The surface this binder covers lies on a ferredoxin from Streptomyces. It is a patch of loops bordered by helix and strand, with greasy side chains close to acidic ones. The binder is a helical miniprotein of 78 residues.

Target sequence: MKVEVDESRCLAVGNCALIAPEVFDQGDDDGTVVVLDAAPPEHTHETVRAAALRCPASVITLHDDTTPPHGA

Starting binder: SRYKKAKSPKEFQKILVDIVYDFGEAVKAVKKDGTGEEKALELHDDIVDFLRENGEEKRAKFVSKWFEKNFPKLAAKR

The two are predicted to dock like this:
Amino acid sequence: MKVEVDESRCLAVGNCALIAPEVFDQGDDDGTVVVLDAAPPEHTHETVRAAALRCPASVITLHDDTTPPHGA
Amino acid sequence: SRYKKAKSPKEFQKILVDIVYDFGEAVKAVKKDGTGEEKALELHDDIVDFLRENGEEKRAKFVSKWFEKNFPKLAAKR
């Protein structure tokens, strides 16, 4: 799984970091989304999908390729 | 305001996520065709009020500054 965010669409509320704190953080200066791990471990994937579904449309994009880059 | 202090951390998350989702949709409509400005302003105020009521002053400031930056005309109507 690869995680991308569009900071320009971020509302600076920090919902993604609230839902999936292992993968997302809120920037300390402006409150926009920060991706902590763009290829997060398997145990976080359900929570990351929940964050993507519940955040405003088009802030989070998930690429559900099956193979991790290091294991291709 | 309509929003009061949440009774639990789970309730806080649920309410905030719901309001922010609606706000994001209203913002998208304003950017797309200019509709829904009053709803976007209302939802922005609801988010800020809810965050402050729940002790999240820093987060409320981020949202308020974001709104001023992105919708300066609409923010000035406050």
């Amino acid at each position: 799984m690869k995680v991308e965010v569009d900071e320009s669409r971020c509302l600076a509320v920090g919902n993604c970091a609230l839902i999936a704190p292992e993968v997302f953080d809120q920037g300390d200066d402006d409150g926009t989304v920060v991706v902590l791990d763009a290829a997060p471990p398997e145990h976080t994937h359900e929570t990351v999908r929940a964050a993507a579904l519940r955040c405003p449309a088009s802030v989070i994009t998930l690429h559900d390729d099956t193979t991790p880059p290091h294991g291709a | 305001s309509r929003y009061k202090k949440a009774k639990s951390p789970k309730e806080f998350q649920k309410i905030l996520v719901d309001i922010v989702y609606d706000f994001g949709e209203a913002v998208k409509a304003v950017k797309k065709d200019g509709t829904g400005e009053e709803k976007a302003l209302e939802l922005h105020d609801d988010i800020v009020d809810f965050l402050r009521e729940n002790g999240e002053e820093k987060r409320a400031k981020f949202v308020s500054k974001w709104f001023e930056k992105n919708f300066p005309k609409l923010a000035a109507k406050r």

The patch includes the target's C10 to G14 loop, its acidic D28 to D30 loop, and the stretch from L53 to P56. All structures and outcomes here are computed, and none comes from an assay. Each round makes swaps in the reference, the best binder so far. The first reference is the starting design, which has no reliable modelled position on the target.

## Round 1

What follows from L to M at position 16 and F to W at position 62?

Prediction: The score is essentially unchanged. Both swaps exchange one hydrophobic residue for another, and the binder still has no dependable placement.

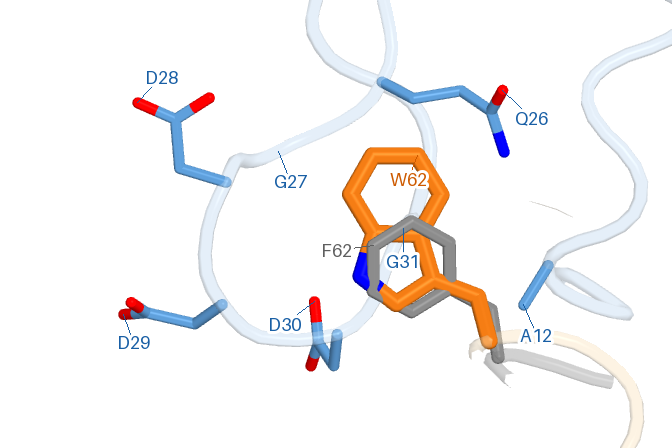
F to W at position 62 beside target Q26 to G31, with the old side chain gray, the new one orange and the target blue. Here and below, any dashes link polar atoms that lie close in one sampled model; only those that persist from model to model count as bonds in the text.

## Round 2

How does the binder fare with Q to I at position 13, K to W at 31 and K to M at 58?

Prediction: It scores level with the reference. Three polar side chains become hydrophobic, yet no convincing complex emerges.

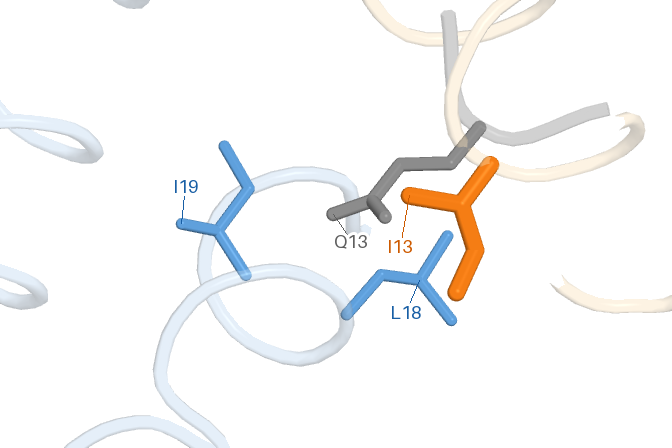
Q to I at position 13, with target L18 and I19.

## Round 3

What about V to M at position 17, K to F at 28 and R to Y at 59?

Prediction: This variant scores below the reference. Neither is placed reliably, so contacts cannot explain the drop.

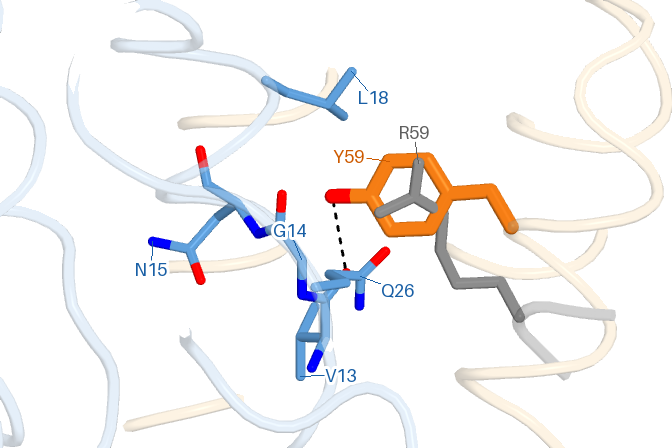
R to Y at position 59, with target V13, N15, L18 and Q26.

## Round 4

What comes of Q to L at position 13, V to S at 20 and W to R at 66?

Prediction: The modelled interaction gets stronger, and this becomes the reference. The binder now has a defined placement. On its first helix, L13 rests against target L18 and I19, while S20 touches target V13 and P56 and hydrogen-bonds to N15. On its third helix, R66 hydrogen-bonds to the target backbone at E7, S8 and C10 and lies against L11, A12 and T32. Arginine's several donors suit a cluster of backbone carbonyls, but the three swaps share the credit.

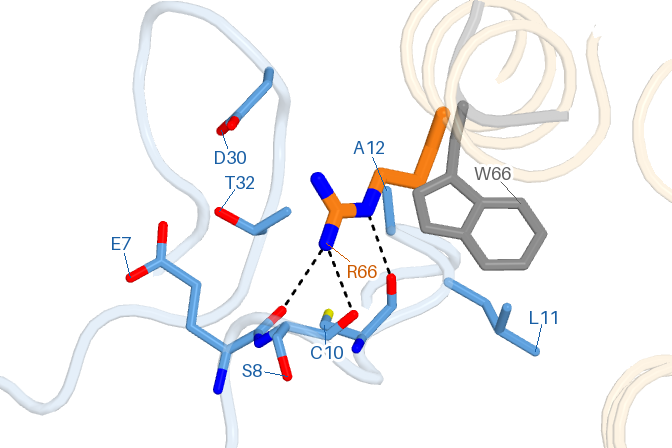
W to R at position 66, with target E7, S8, C10, D30 and T32.

## Round 5

Does F to Y at position 23 matter?

Prediction: The score hardly moves, and F23 stays. Either ring sits against target L11, so the hydroxyl seems to add little.

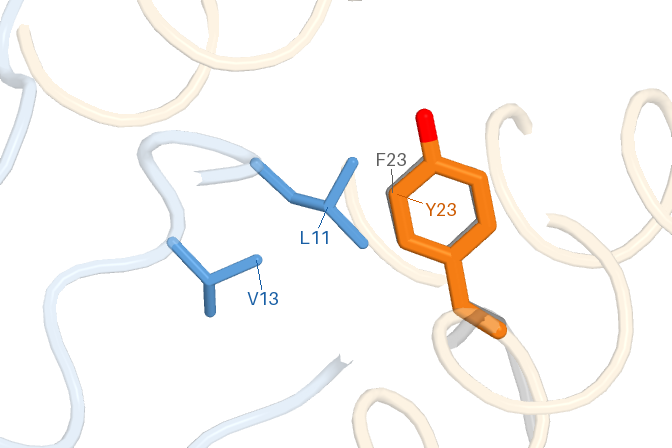
F to Y at position 23, with target L11 and V13.

## Round 6

What does I to F at position 47 do?

Prediction: The variant is inferior by the score. Isoleucine only grazes target V13, whereas phenylalanine presses against it. However, binder L16 loses target V13 and binder L13 loses target I19, suggesting that the ring nudges the first helix aside.

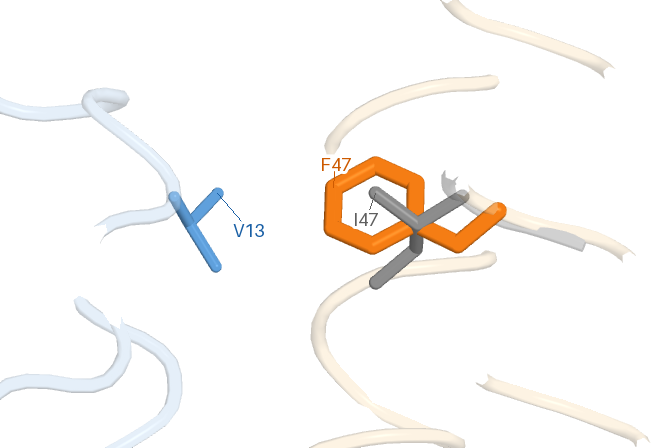
I to F at position 47, with target V13.

## Round 7

What happens with L to Y at position 51 and E to R at 68?

Prediction: The pair scores above the reference and replaces it. L51 had no lasting target contact, but Y51 lies against target V13 and hydrogen-bonds to its backbone. R68, like the glutamate before it, makes no persistent contact, though its charge could suit this acidic target. Binder F23, F62 and K65 gain contacts with target V13, Q26 and D29 respectively, while binder L13, L16 and S20 give up some packing. Tyrosine is the likelier contributor, but it is not tested alone.

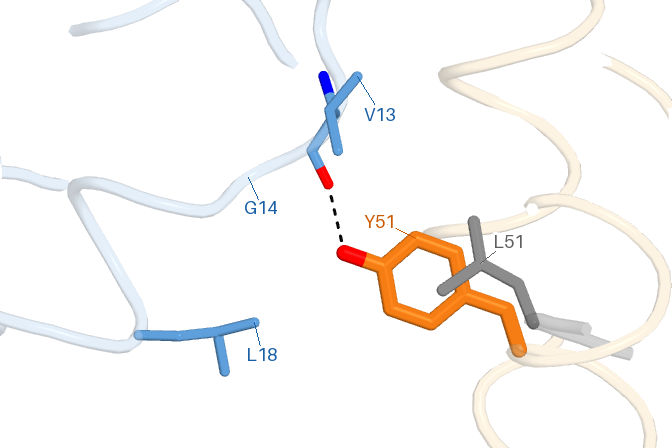
L to Y at position 51, with target V13, G14 and L18.

## Round 8

What is the effect of S to V at position 20 and R to W at 66?

Prediction: The modelled interaction gets weaker. Valine touches target V13 and P56 but cannot make serine's hydrogen bond to N15. Tryptophan keeps the backbone bond to target C10, but loses those to E7 and S8, along with arginine's salt bridge to D30. The lost polar contacts probably outweigh new packing elsewhere.

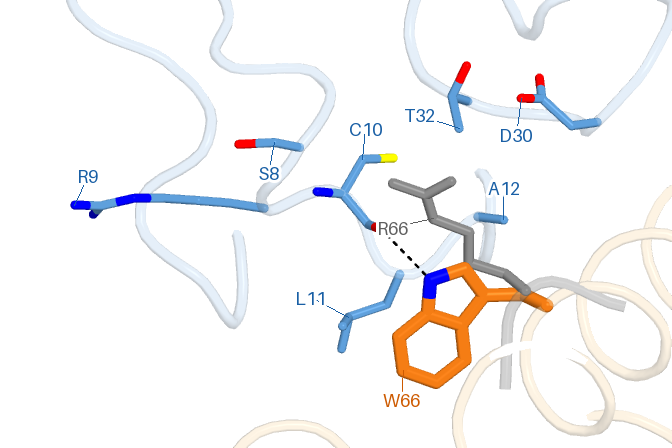
R to W at position 66, with target S8, C10, L11 and D30.

## Round 9

How does R to L at position 59 turn out?

Prediction: It scores far below the reference. Arginine lies along target L18 and hydrogen-bonds to Q26, while leucine merely brushes Q26. Binder Y51 and F62 also lose packing against target V13 and Q26 respectively. The position appears to need both reach and a polar tip.

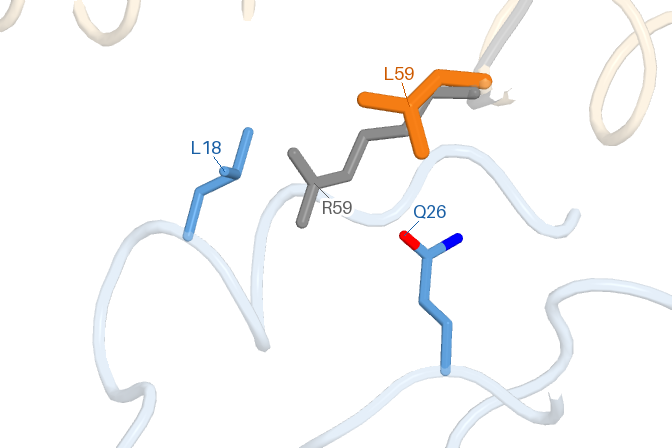
R to L at position 59, with target L18 and Q26.

## Round 10

What results from I to R at position 47 and R to Y at 66?

Prediction: The modelled interaction gets much weaker. The binder no longer has a reliable placement. One swap puts a charge where isoleucine met the greasy target V13, and the other removes the arginine that bonded to the target backbone and D30. Either could contribute.

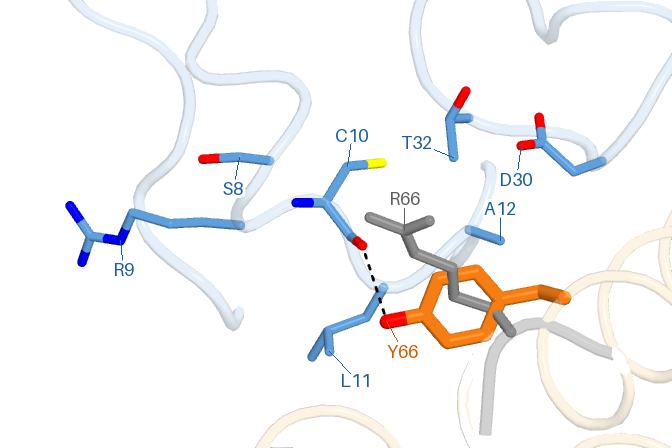
R to Y at position 66, with target S8, C10, L11 and D30.

## Round 11

And S to A at position 20, together with R to Y at 66?

Prediction: This pair is inferior by the score. Alanine keeps target P56 but loses the bond to N15, and tyrosine retains only packing against target L11. A placement survives with Y66 here, which suggests that R47 contributed to the collapse in round 10.

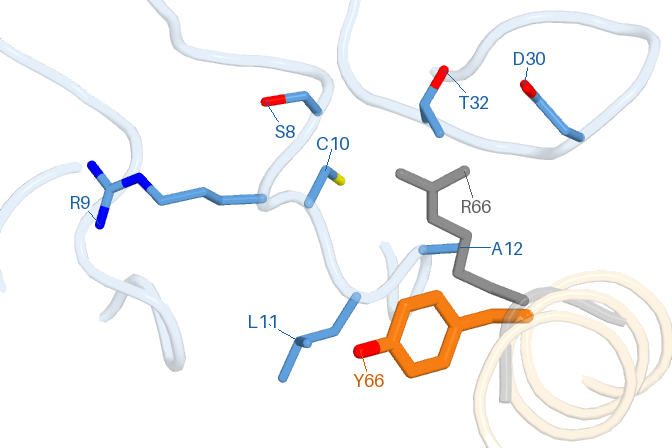
R to Y at position 66, with target C10, L11, A12 and T32.

## Round 12

What does G to L at position 24 bring?

Prediction: It scores below the reference. Glycine sits at the edge of contact with target L11 and P56. Leucine reaches target P56 and A57, but binder S20 loses its hold on P56, so the added bulk may disturb a close fit.

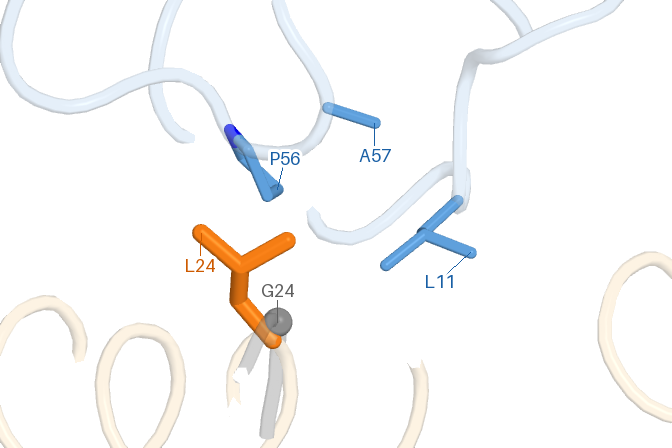
G to L at position 24, with target L11, P56 and A57.

## Round 13

Where does L to F at position 13 lead?

Prediction: The modelled interaction weakens. Leucine contacts target I19, whereas phenylalanine contacts L18 instead. Both are hydrophobic, so shape may be what matters.

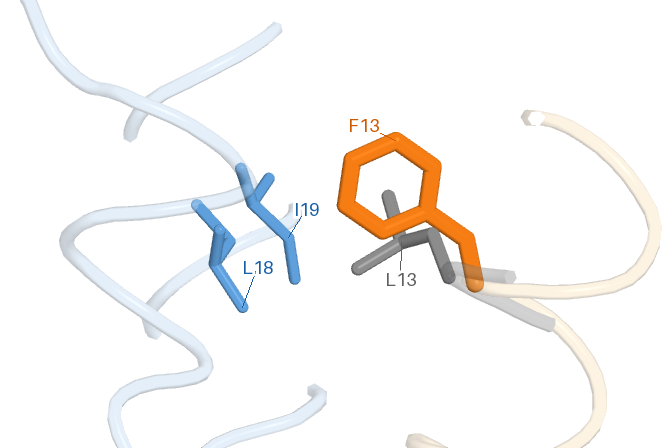
L to F at position 13, with target L18 and I19.

## Round 14

What follows from Y to M at position 51, R to M at 59 and F to Q at 62?

Prediction: The variant is far inferior by the score. M51 still meets target V13 but lacks the backbone hydrogen bond. M59 only skims target V13, L18 and Q26, losing arginine's bond to Q26. Q62 keeps target D30 and G31 but not Q26 and D28, which the ring also covered. The blame cannot be divided among the three.

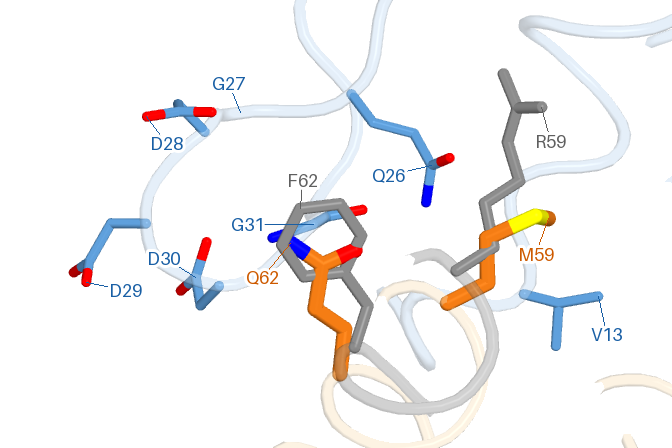
F to Q at position 62 and R to M at 59, with target V13 and Q26 to G31.

## Round 15

How do G to K at position 24, K to P at 28 and Y to H at 51 fare?

Prediction: Together they score far below the reference. K24 touches target P56 and gains a backbone hydrogen bond to L53. P28 loses lysine's faint contact with target P56 and S58, and proline may distort the binder's helix. H51, shorter than tyrosine, hardly reaches target V13 and loses the bond to its backbone. No single swap is isolated.

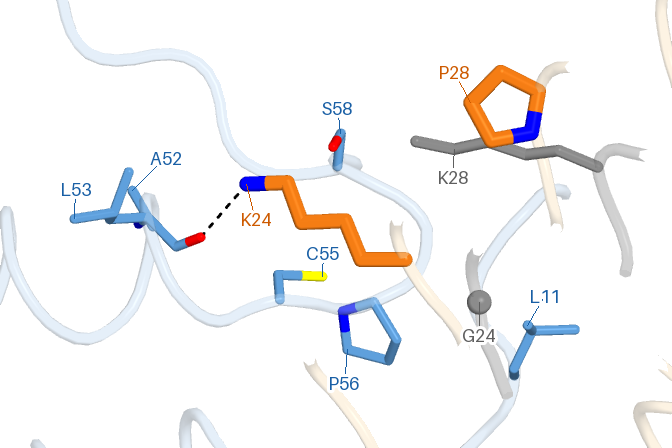
G to K at position 24 and K to P at 28, with target L53, P56 and S58.

## Round 16

What is the effect of Y to M at position 21?

Prediction: The modelled interaction gets much stronger, making this the new reference. Tyrosine had no consistent target contact, while methionine settles against target R54, C55 and P56. Its flexible, nonpolar chain probably follows this surface in a way the rigid ring cannot.

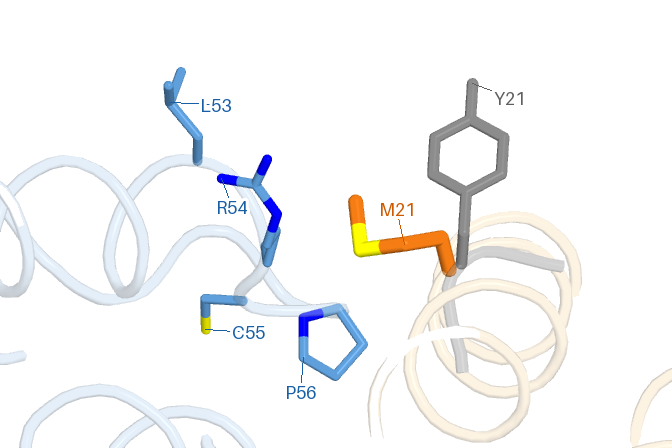
Y to M at position 21, with target L53 to P56.

## Round 17

What happens with R to K at position 66?

Prediction: Lysine scores below arginine. It keeps the salt bridge to target D30 and the packing against L11 and A12, and it hydrogen-bonds to T32. Binder K69 even gains salt bridges to target D29 and D30. But the backbone bonds to target E7, S8 and C10 disappear, implying that arginine's branched tip matters beyond its charge.

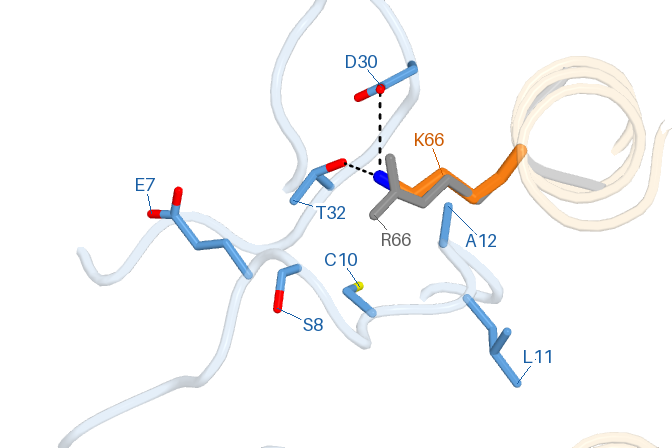
R to K at position 66, with target E7, S8, C10, D30 and T32.

## Round 18

Does K to R at position 77 make a difference?

Prediction: The two score about alike, and K77 stays. Neither side chain, on the binder's fourth helix, keeps any contact with the target.

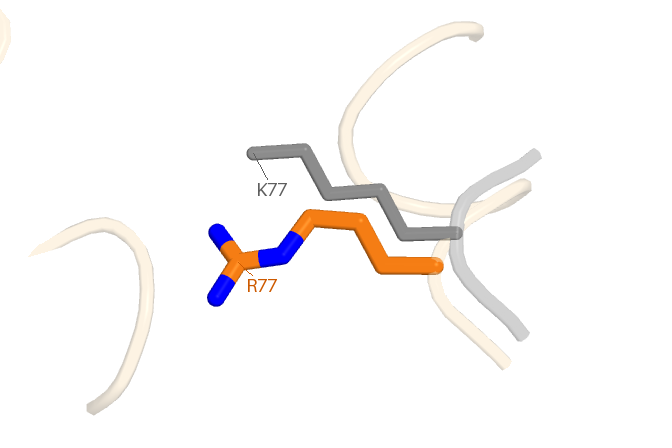
K to R at position 77, with no target residue near enough to draw.

## What the predictions favor

The best design overall comes from round 16 and also carries the swaps of rounds 4 and 7. It scores far above the start, and its interface is predicted with confidence.

Final binder: SRYKKAKSPKEFLKILVDISMDFGEAVKAVKKDGTGEEKALELHDDIVDFYRENGEEKRAKFVSKRFRKNFPKLAAKR

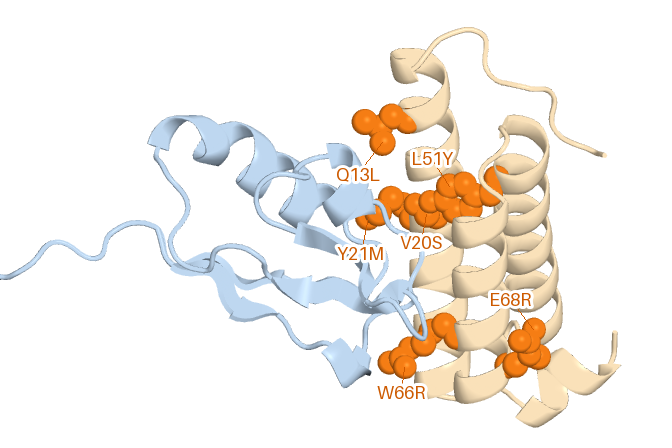
The final complex, with the target pale blue, the binder pale orange and side chains that differ from the start as orange spheres.

The predictions favor hydrophobic side chains that fit closely. Binder M21 lies against target R54 to P56, with binder V17 also meeting R54. Binder L13 contacts target I19. Binder F23 and V27 cover target L11, and tyrosine serves about equally at 23. Binder F62 spreads its ring over target Q26, D28, D30 and G31.

They also favor polar tips with the right reach. Arginine at 66 engages the target backbone at E7, S8 and C10 as well as the charge of D30, and arginine at 59 spans target L18 and Q26. Binder K65 pairs with target D29. Serine at 20 bonds to target N15 and tyrosine at 51 to the backbone of target V13, though neither is tested alone.

The predictions argue against extra bulk at binder positions 13, 24 and 47, and against replacing either interface arginine, even with lysine at 66. A charge at 47 and a proline at 28 are also suspect, although each appears only alongside other swaps.